Interviewer: The target is a bacterial ArsR family transcriptional regulator.

Target sequence: MSDFVDASGFSDILIGVPNADVFAALANPIRRDLLVRLRGGPCAVNELARGFDVGRPAISEHLQVLRAARLVREEPRGRERYYHLDPRPLAEVETWLEAFTQYWDRRLEALDDLLNQEKPK

Starting minibinder: MTLYEKLYEAFKEKEPKDFDEAYDEFLEIMSKFMKENGIELSDEEIEEIFMILYLKAQIEKILN

Predicted complex (target, then binder):
């Protein structure tokens, strides 16, 4: 629950986000690590599972959560399935976050100017 | 670097293991940051900044 706070005013930044499934998929550290490993190229489930203490069935379940969030796609290669990172949902979330980033960048600078003179940094 | 950028870089350097550790590390960084710059923020403002920084850091690790 602490990942997204209670639903009061503190959760407003998360309301209306275009890819809510992305946030749920990213909440688990194994899933984040799987995405990092897929940056290096497409991988089959057995190759991905080698880097983790959990078994292959658990890795396969995590990959299905990522697929449902559209963060990975499957490529059939014969009887195997290779998984590819799809960065587009993450780029969309970054774009959505940019307005809040710009707001706080400006607000912190305005507060600093009020108190600390206009020294360049 | 702007103050926001300095805050983000300090947060990324901590490499916390999970969300709760990330929040605790952020509060320490933010407390020092506010004291050093003479800035006062509400709890709501601090939490909003944390969520923005944490999400950006997680996405950056995946995309870069």
């Amino acid at each position: 629950m602490s990942d997204f706070v209670d639903a009061s005013g503190f959760s407003d930044i998360l309301i209306g986000v275009p890819n809510a499934d992305v946030f749920a998929a990213l909440a688990n550290p194994i899933r984040r690590d799987l995405l990092v490993r897929l940056r290096g190229g497409p991988c089959a489930v057995n190759e991905l599972a080698r880097g983790f203490d959990v078994g292959r069935p658990a890795i396969s379940e995590h990959l299905q959560v990522l697929r449902a969030a559209r963060l990975v796609r499957e490529e059939p290669r014969g009887r195997e399935r290779y998984y590819h990172l799809d960065p587009r949902p993450l780029a969309e979330v970054e774009t959505w976050l940019e307005a809040f980033t710009q707001y706080w960048d400006r607000r912190l600078e305005a507060l600093d100017d009020l108190l600390n003179q206009e020294k360049p940094k | 670097m702007t103050l926001y950028e300095k805050l983000y870089e300090a947060f990324k350097e901590k490499e916390p293991k999970d969300f709760d550790e990330a929040y605790d590390e952020f509060l320490e960084i933010m407390s020092k940051f506010m004291k050093e710059n003479g800035i006062e923020l509400s709890d709501e403002e601090i939490e909003e900044i944390f969520m923005i920084l944490y999400l950006k850091a997680q996405i950056e690790k995946i995309l870069n």

Designer: All structures and binding changes here are computed predictions, with no measurement to confirm them.

Interviewer: The first step swaps F19W and E45N. In the binder, F19 rests on target S2 and D3, while E45, in helix 3, lies against target W104 and forms a salt bridge with R107. What do you predict?

Designer: Probably weaker engagement, so the starting design remains the reference. W19 finds no steady contact, and N45 keeps target W104 but lacks the charge to pair with R107. Either loss could be responsible.

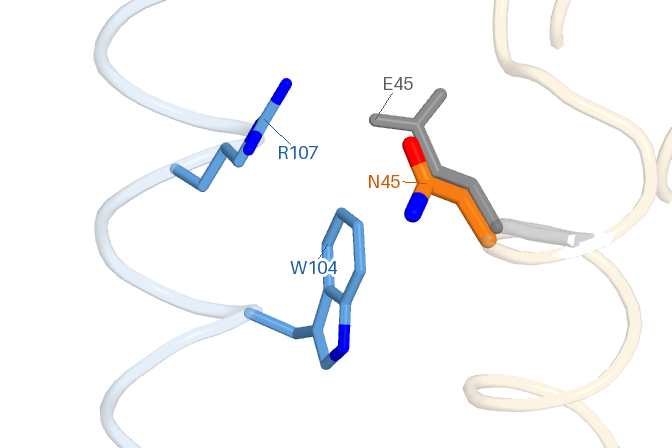
E45N beside target W104 and R107, with the old side chain gray, the new one orange and target residues blue. The close-ups each come from a single predicted structure, whose polar contacts are dashed; some don't hold up in repeat predictions, and the text doesn't count them.

Interviewer: I52, in binder helix 3, packs against target I13 and F100. Would I52A leave binding unaffected?

Designer: No, predicted binding drops. Alanine still meets target F100 but no longer reaches I13, and binder E48 loses its hold on target W104. A larger hydrophobic side chain probably fills this space better and supports its neighbors.

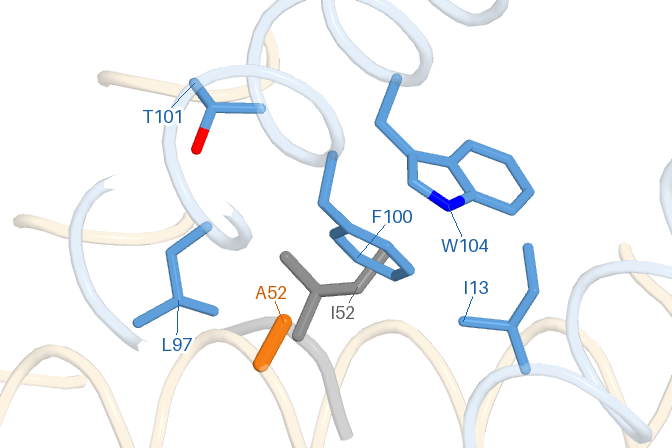
I52A with target I13, L97, F100, T101 and W104.

Interviewer: Neither loop residue E15 nor helix 3 residue E44 touches the target consistently. Are E15G and E44D expected to increase affinity?

Designer: No, a decrease is expected. The replacements make no steady contact either, so the interface doesn't explain it. Glycine's flexibility or aspartate's poorer fit to helices might unsettle the binder.

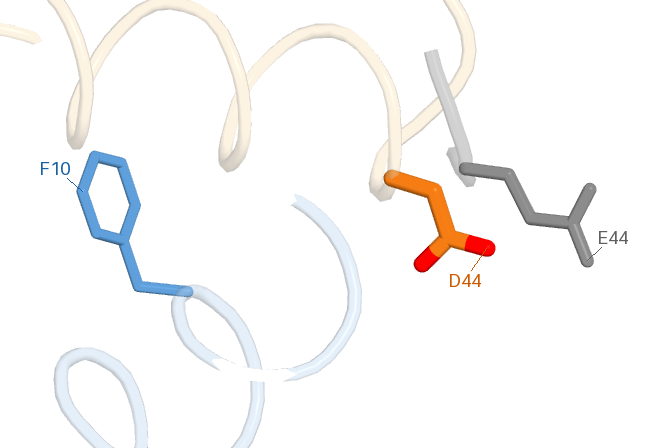
E44D with target F10.

Interviewer: Next come E45Q, at the W104 and R107 site, and L63A, where the binder's leucine covers target P87 and L90. Good or bad for binding?

Designer: Bad, by prediction. Q45 stays on target W104 without the salt bridge, and A63 leaves its hydrophobic patch, only grazing target R39. Both losses plausibly matter, but I can't separate them.

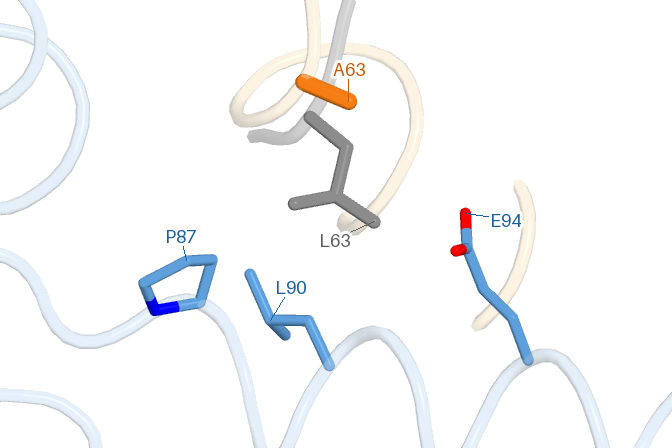
L63A with target P87, L90 and E94.

Interviewer: Binder Q58, in helix 3, leans on target R32 and hydrogen-bonds to it. Do Q58Y and E45D together give the target a stronger partner?

Designer: Yes, a stronger one is predicted, and it becomes the reference. D45 preserves both target contacts, including the salt bridge. Y58 packs against target L26 and R32 and hydrogen-bonds to the R32 backbone. Binder K61 and I62 also pick up target V36. The ring's extra coverage is a plausible cause, though the swaps come as a pair.

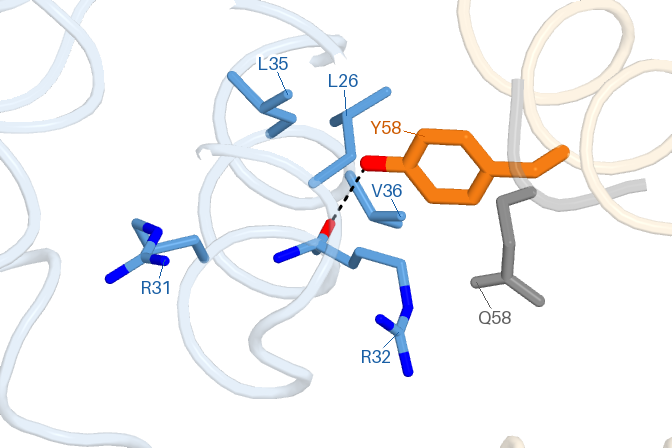
Q58Y with target L26, R31, R32, L35 and V36.

Interviewer: Now Y4T, F19W and Y58E. Y4, in binder helix 1, spans target T101, W104, D105 and L108; F19 now sits on target F4; Y58 covers L26 and R32. Enhancing or reducing for affinity?

Designer: Expected to be strongly reducing. T4 hydrogen-bonds to target D105 but gives up T101 and L108, and W19 stays on target F4. E58 forms a salt bridge with target R32 but loses L26. The new polar contacts apparently can't replace the surface that two tyrosines covered.

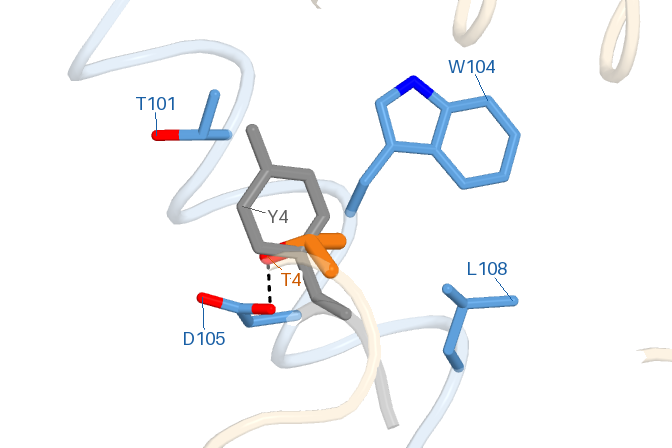
Y4T with target T101, W104, D105 and L108.

Interviewer: Predict the consequence of F19W, M51G and K61N. Binder F19 touches target F4, M51 lies on target F4, G9 and F10, and K61 meets V36 while its backbone hydrogen-bonds to R39.

Designer: Probably weaker engagement. W19 merely brushes target R32, G51 has no lasting contact, and N61 adds a hydrogen bond to target R39 but loses V36. I suspect the lost hydrophobic packing, and glycine may also weaken helix 3.

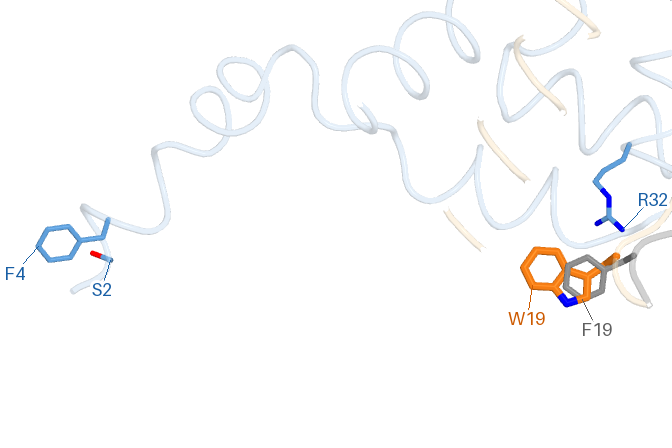
F19W with target S2, F4 and R32.

Interviewer: K56, in binder helix 3, only skims target L97 and T101. Is it true that K56Y would leave binding unaffected?

Designer: Yes, essentially unaffected in the model, so the reference keeps K56. Tyrosine packs against target E94, L97 and E98 and hydrogen-bonds to E98, yet those additions bring no clear benefit.

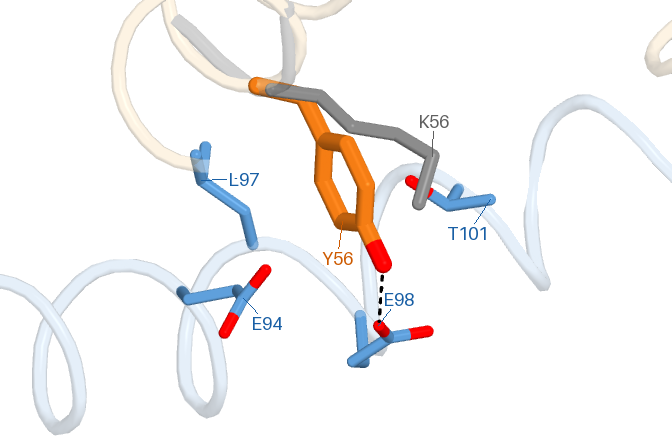
K56Y with target E94, L97, E98 and T101.

Interviewer: G38, in a binder loop, hardly reaches target L115. Is G38S expected to raise affinity?

Designer: No, little change is expected, and glycine stays. Serine makes the same faint contact, so this peripheral spot seems indifferent to the swap.

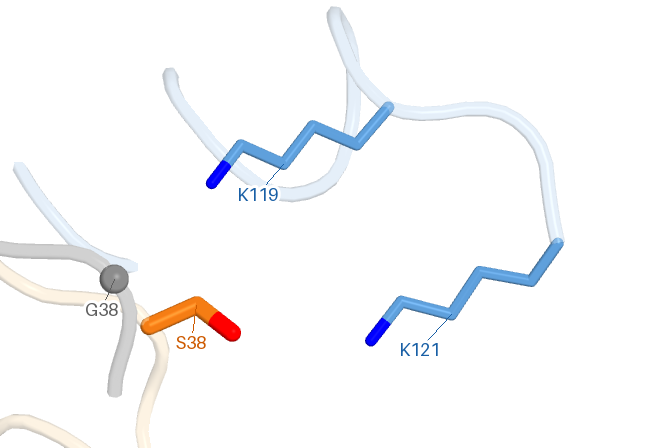
G38S with target K119 and K121.

Interviewer: Binder D45 holds target W104 and R107, while E47 has no steady partner in this reference. Are D45M and E47I good or bad for binding?

Designer: Bad, the prediction says. M45 packs against both target residues but cannot form a salt bridge, and I47 finds no partner. Every neutral replacement at 45 so far has accompanied a predicted decline. That suggests the charge matters, although each came with another swap.

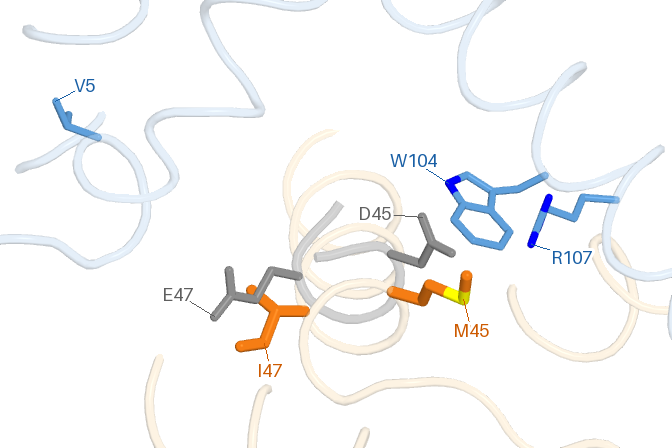
D45M and E47I with target V5, W104 and R107.

Interviewer: Take L3K, D20Y and I62H. Binder L3 sits on target L108 and D112, D20 touches S2, and I62 nestles among L35, V36, R39, L85 and L90. Does that make a stronger partner?

Designer: No, a far weaker one is predicted. The binder can't be placed reliably, so I have no new contacts to describe. Putting lysine and histidine into two largely hydrophobic sites is a likely cause, but D20Y can't be excluded.

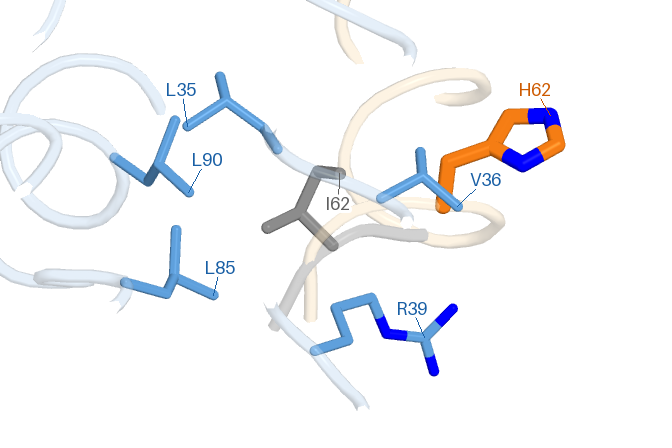
I62H with target L35, V36, R39, L85 and L90.

Interviewer: Binder F19 contacts target F4, loop residue I39 contacts L111, and L63 covers P87, L90 and A91. Are F19Y, I39V and L63F enhancing or reducing?

Designer: Expected to reduce affinity sharply. Y19 drifts off target F4, and the shorter V39 scarcely reaches target L111. F63 retains P87 and L90 but loses A91, while binder I62 loses target L85. The ring may crowd the helix tip, though all three sites lose packing.

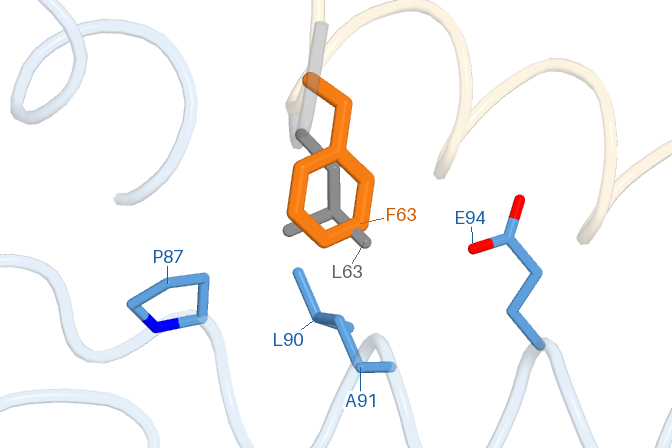
L63F with target P87, L90, A91 and E94.

Interviewer: E48, in binder helix 3, both packs against target W104 and hydrogen-bonds to it. What do you predict for E48V?

Designer: Probably much weaker engagement, and here a single swap is responsible. Valine just brushes target F4 and W104. Glutamate likely suits the site because it is long enough to lie along the tryptophan and can accept a hydrogen bond from the ring NH.

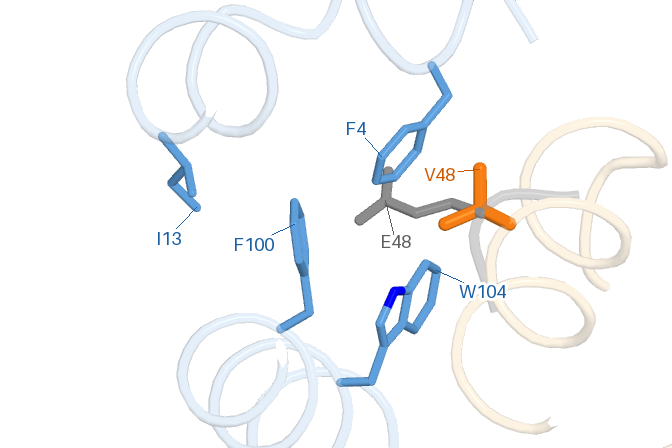
E48V with target F4, I13, F100 and W104.

Interviewer: Back to binder K56 and its faint contact with target L97 and T101. Would K56T leave binding unaffected?

Designer: No, predicted binding rises, and this becomes the reference. Threonine touches those residues just as lightly, so its own contacts don't explain the gain. Binder Y54 and L55 now reach target F4, which hints at a subtle reseating of the helix.

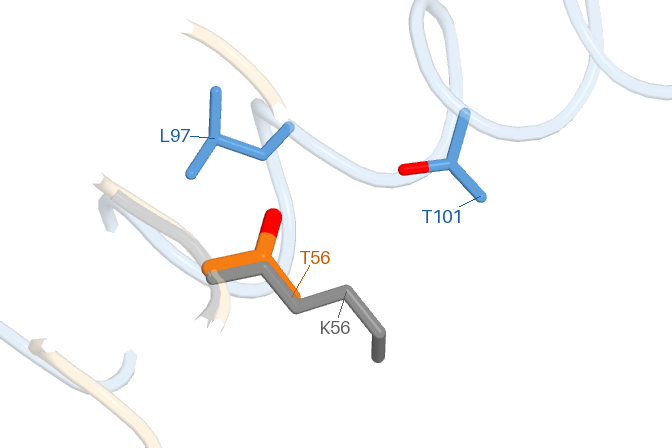
K56T with target L97 and T101.

Interviewer: Are E48I, L55R and K61V expected to increase affinity? Binder E48 contacts target I13 and W104, L55 lies on target F4, F10 and L97, and K61 meets V36 and R39.

Designer: No, a large decrease is expected, and the binder shifts position. I48 touches target W104 without the hydrogen bond. R55 leaves the phenylalanines and forms a salt bridge with target E94, while V61 keeps only the backbone bond to R39. Binder T2 also loses target D105 and E109. A charge at hydrophobic position 55 probably compounds the loss at 48.

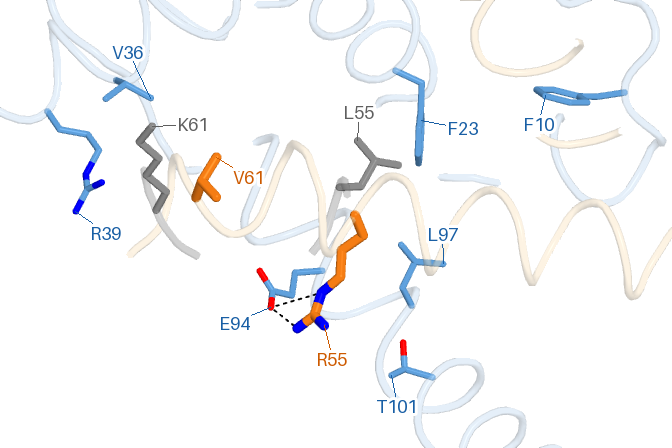
L55R and K61V with target F10, F23, V36, R39, E94, L97 and T101.

Interviewer: Now K17Y, D45E and K61R. Binder K17, in a loop, has no steady contact, D45 holds target W104 and R107, and K61 meets V36 and R39. Good or bad?

Designer: Good, by prediction, and all three enter the reference. Y17 hydrogen-bonds to target D33 and packs against V36. E45 keeps the same partners. R61 retains its backbone bond but loses V36 and puts positive charge near target R39. The tyrosine's new foothold is the likeliest benefit, though it isn't tested alone.

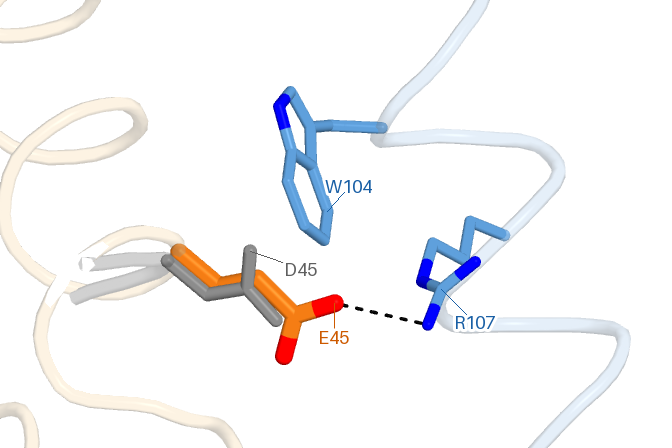
D45E with target W104 and R107.

Interviewer: Binder E48 still packs and hydrogen-bonds with target W104. Does E48P give the target a stronger partner?

Designer: No, a weaker one in the model. Proline makes no steady contact, and binder Y17 loses target D33 and V36. Proline may distort the helix, but like valine and isoleucine it also lacks the hydrogen bond to W104, which could be the common problem.

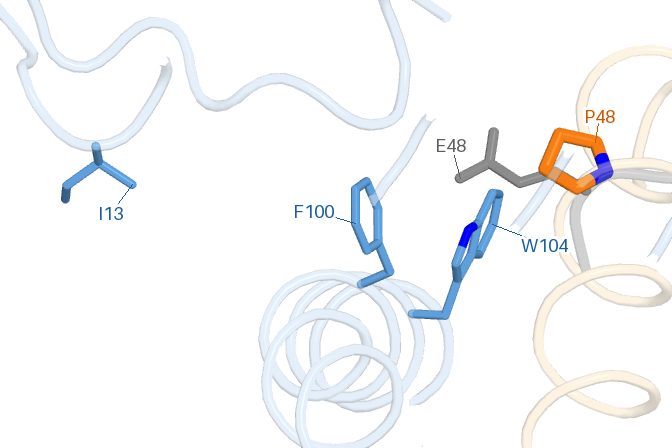
E48P with target I13, F100 and W104.

Interviewer: Binder Y58 covers target L26 and R32, and L63 covers P87, L90 and A91. Are Y58S and L63F enhancing or reducing?

Designer: Expected to be heavily reducing, with the binder sitting differently. S58 barely reaches its target partners, F63 again loses A91, and binder M51 and Y54 come off target F4. Serine is probably too small to replace the ring, but L63F has accompanied a large predicted drop before and may share the blame.

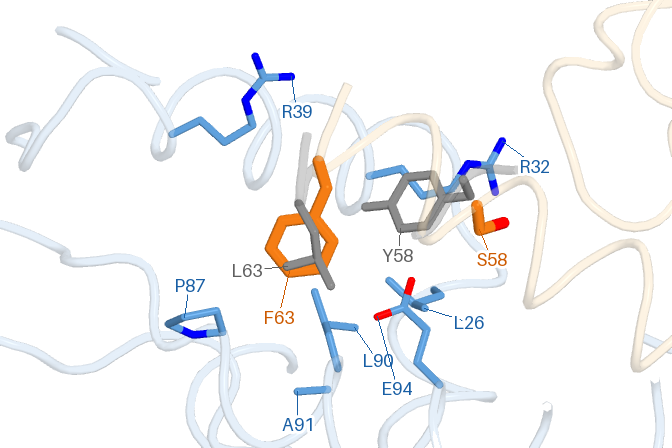
L63F and Y58S with target L26, R32, R39, P87, L90, A91 and E94.

Interviewer: Predict the effect of Y4F, Y23F and R61Y. Binder Y4 spans target T101, W104, D105 and L108, Y23 touches M1, and R61 bonds through its backbone to R39.

Designer: Probably weaker engagement. The binder's F4 keeps all four partners, but its F23 loses target M1. Y61 packs against target V36 and R39 and adds a hydrogen bond to R39, while binder Y17 loses D33 and V36. The two tyrosines may compete for V36, though no swap is isolated.

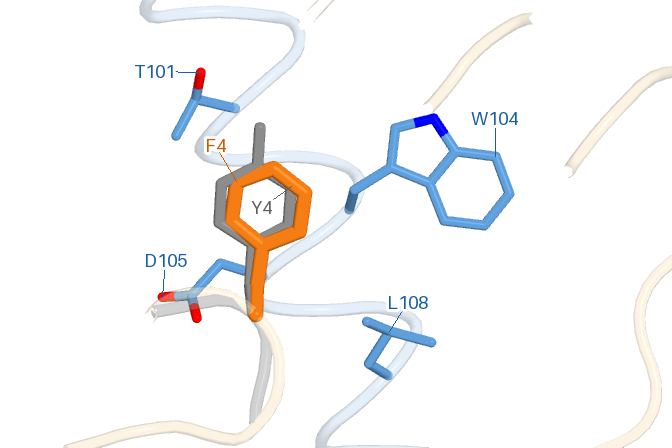
Y4F with target T101, W104, D105 and L108.

Interviewer: Which design comes out best overall?

Designer: The reference carrying K17Y, K56T, Q58Y and K61R, with position 45 back at glutamate. It is predicted to bind far better than the start, and its interface is modelled with confidence.

Final sequence: MTLYEKLYEAFKEKEPYDFDEAYDEFLEIMSKFMKENGIELSDEEIEEIFMILYLTAYIERILN

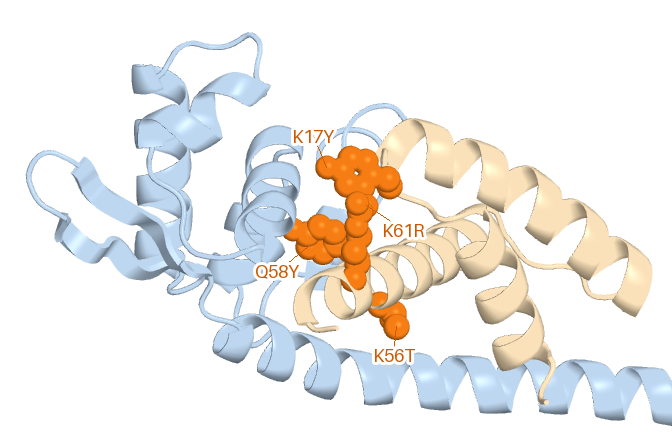
The final complex, with the target pale blue, the binder pale orange and side chains that differ from the start as orange spheres.

Interviewer: What does this target want from a binder?

Designer: The predictions favor a hydrophobic face along binder helix 3: M51 and L55 against target F4 and F10, I52 against F100, I59 against L90 and V93, I62 between L35 and L85, and leucine at 63 over P87 and A91. In helix 1, L3 and an aromatic at 4 cover the region around target L108.

They also favor glutamate at 48 for target W104, an acid at 45 for R107, and tyrosines at 58 for L26 and R32 and at 17 for D33 and V36. Threonine does best of the residues tried at 56. The evidence is most direct for 48, 52 and 56, which were swapped alone.

They disfavor shrinking the packing residues, putting charge into hydrophobic sites, neutralizing 45 or 48, and placing a larger ring at 19 or phenylalanine at 63, though several of these lessons rest on combined swaps.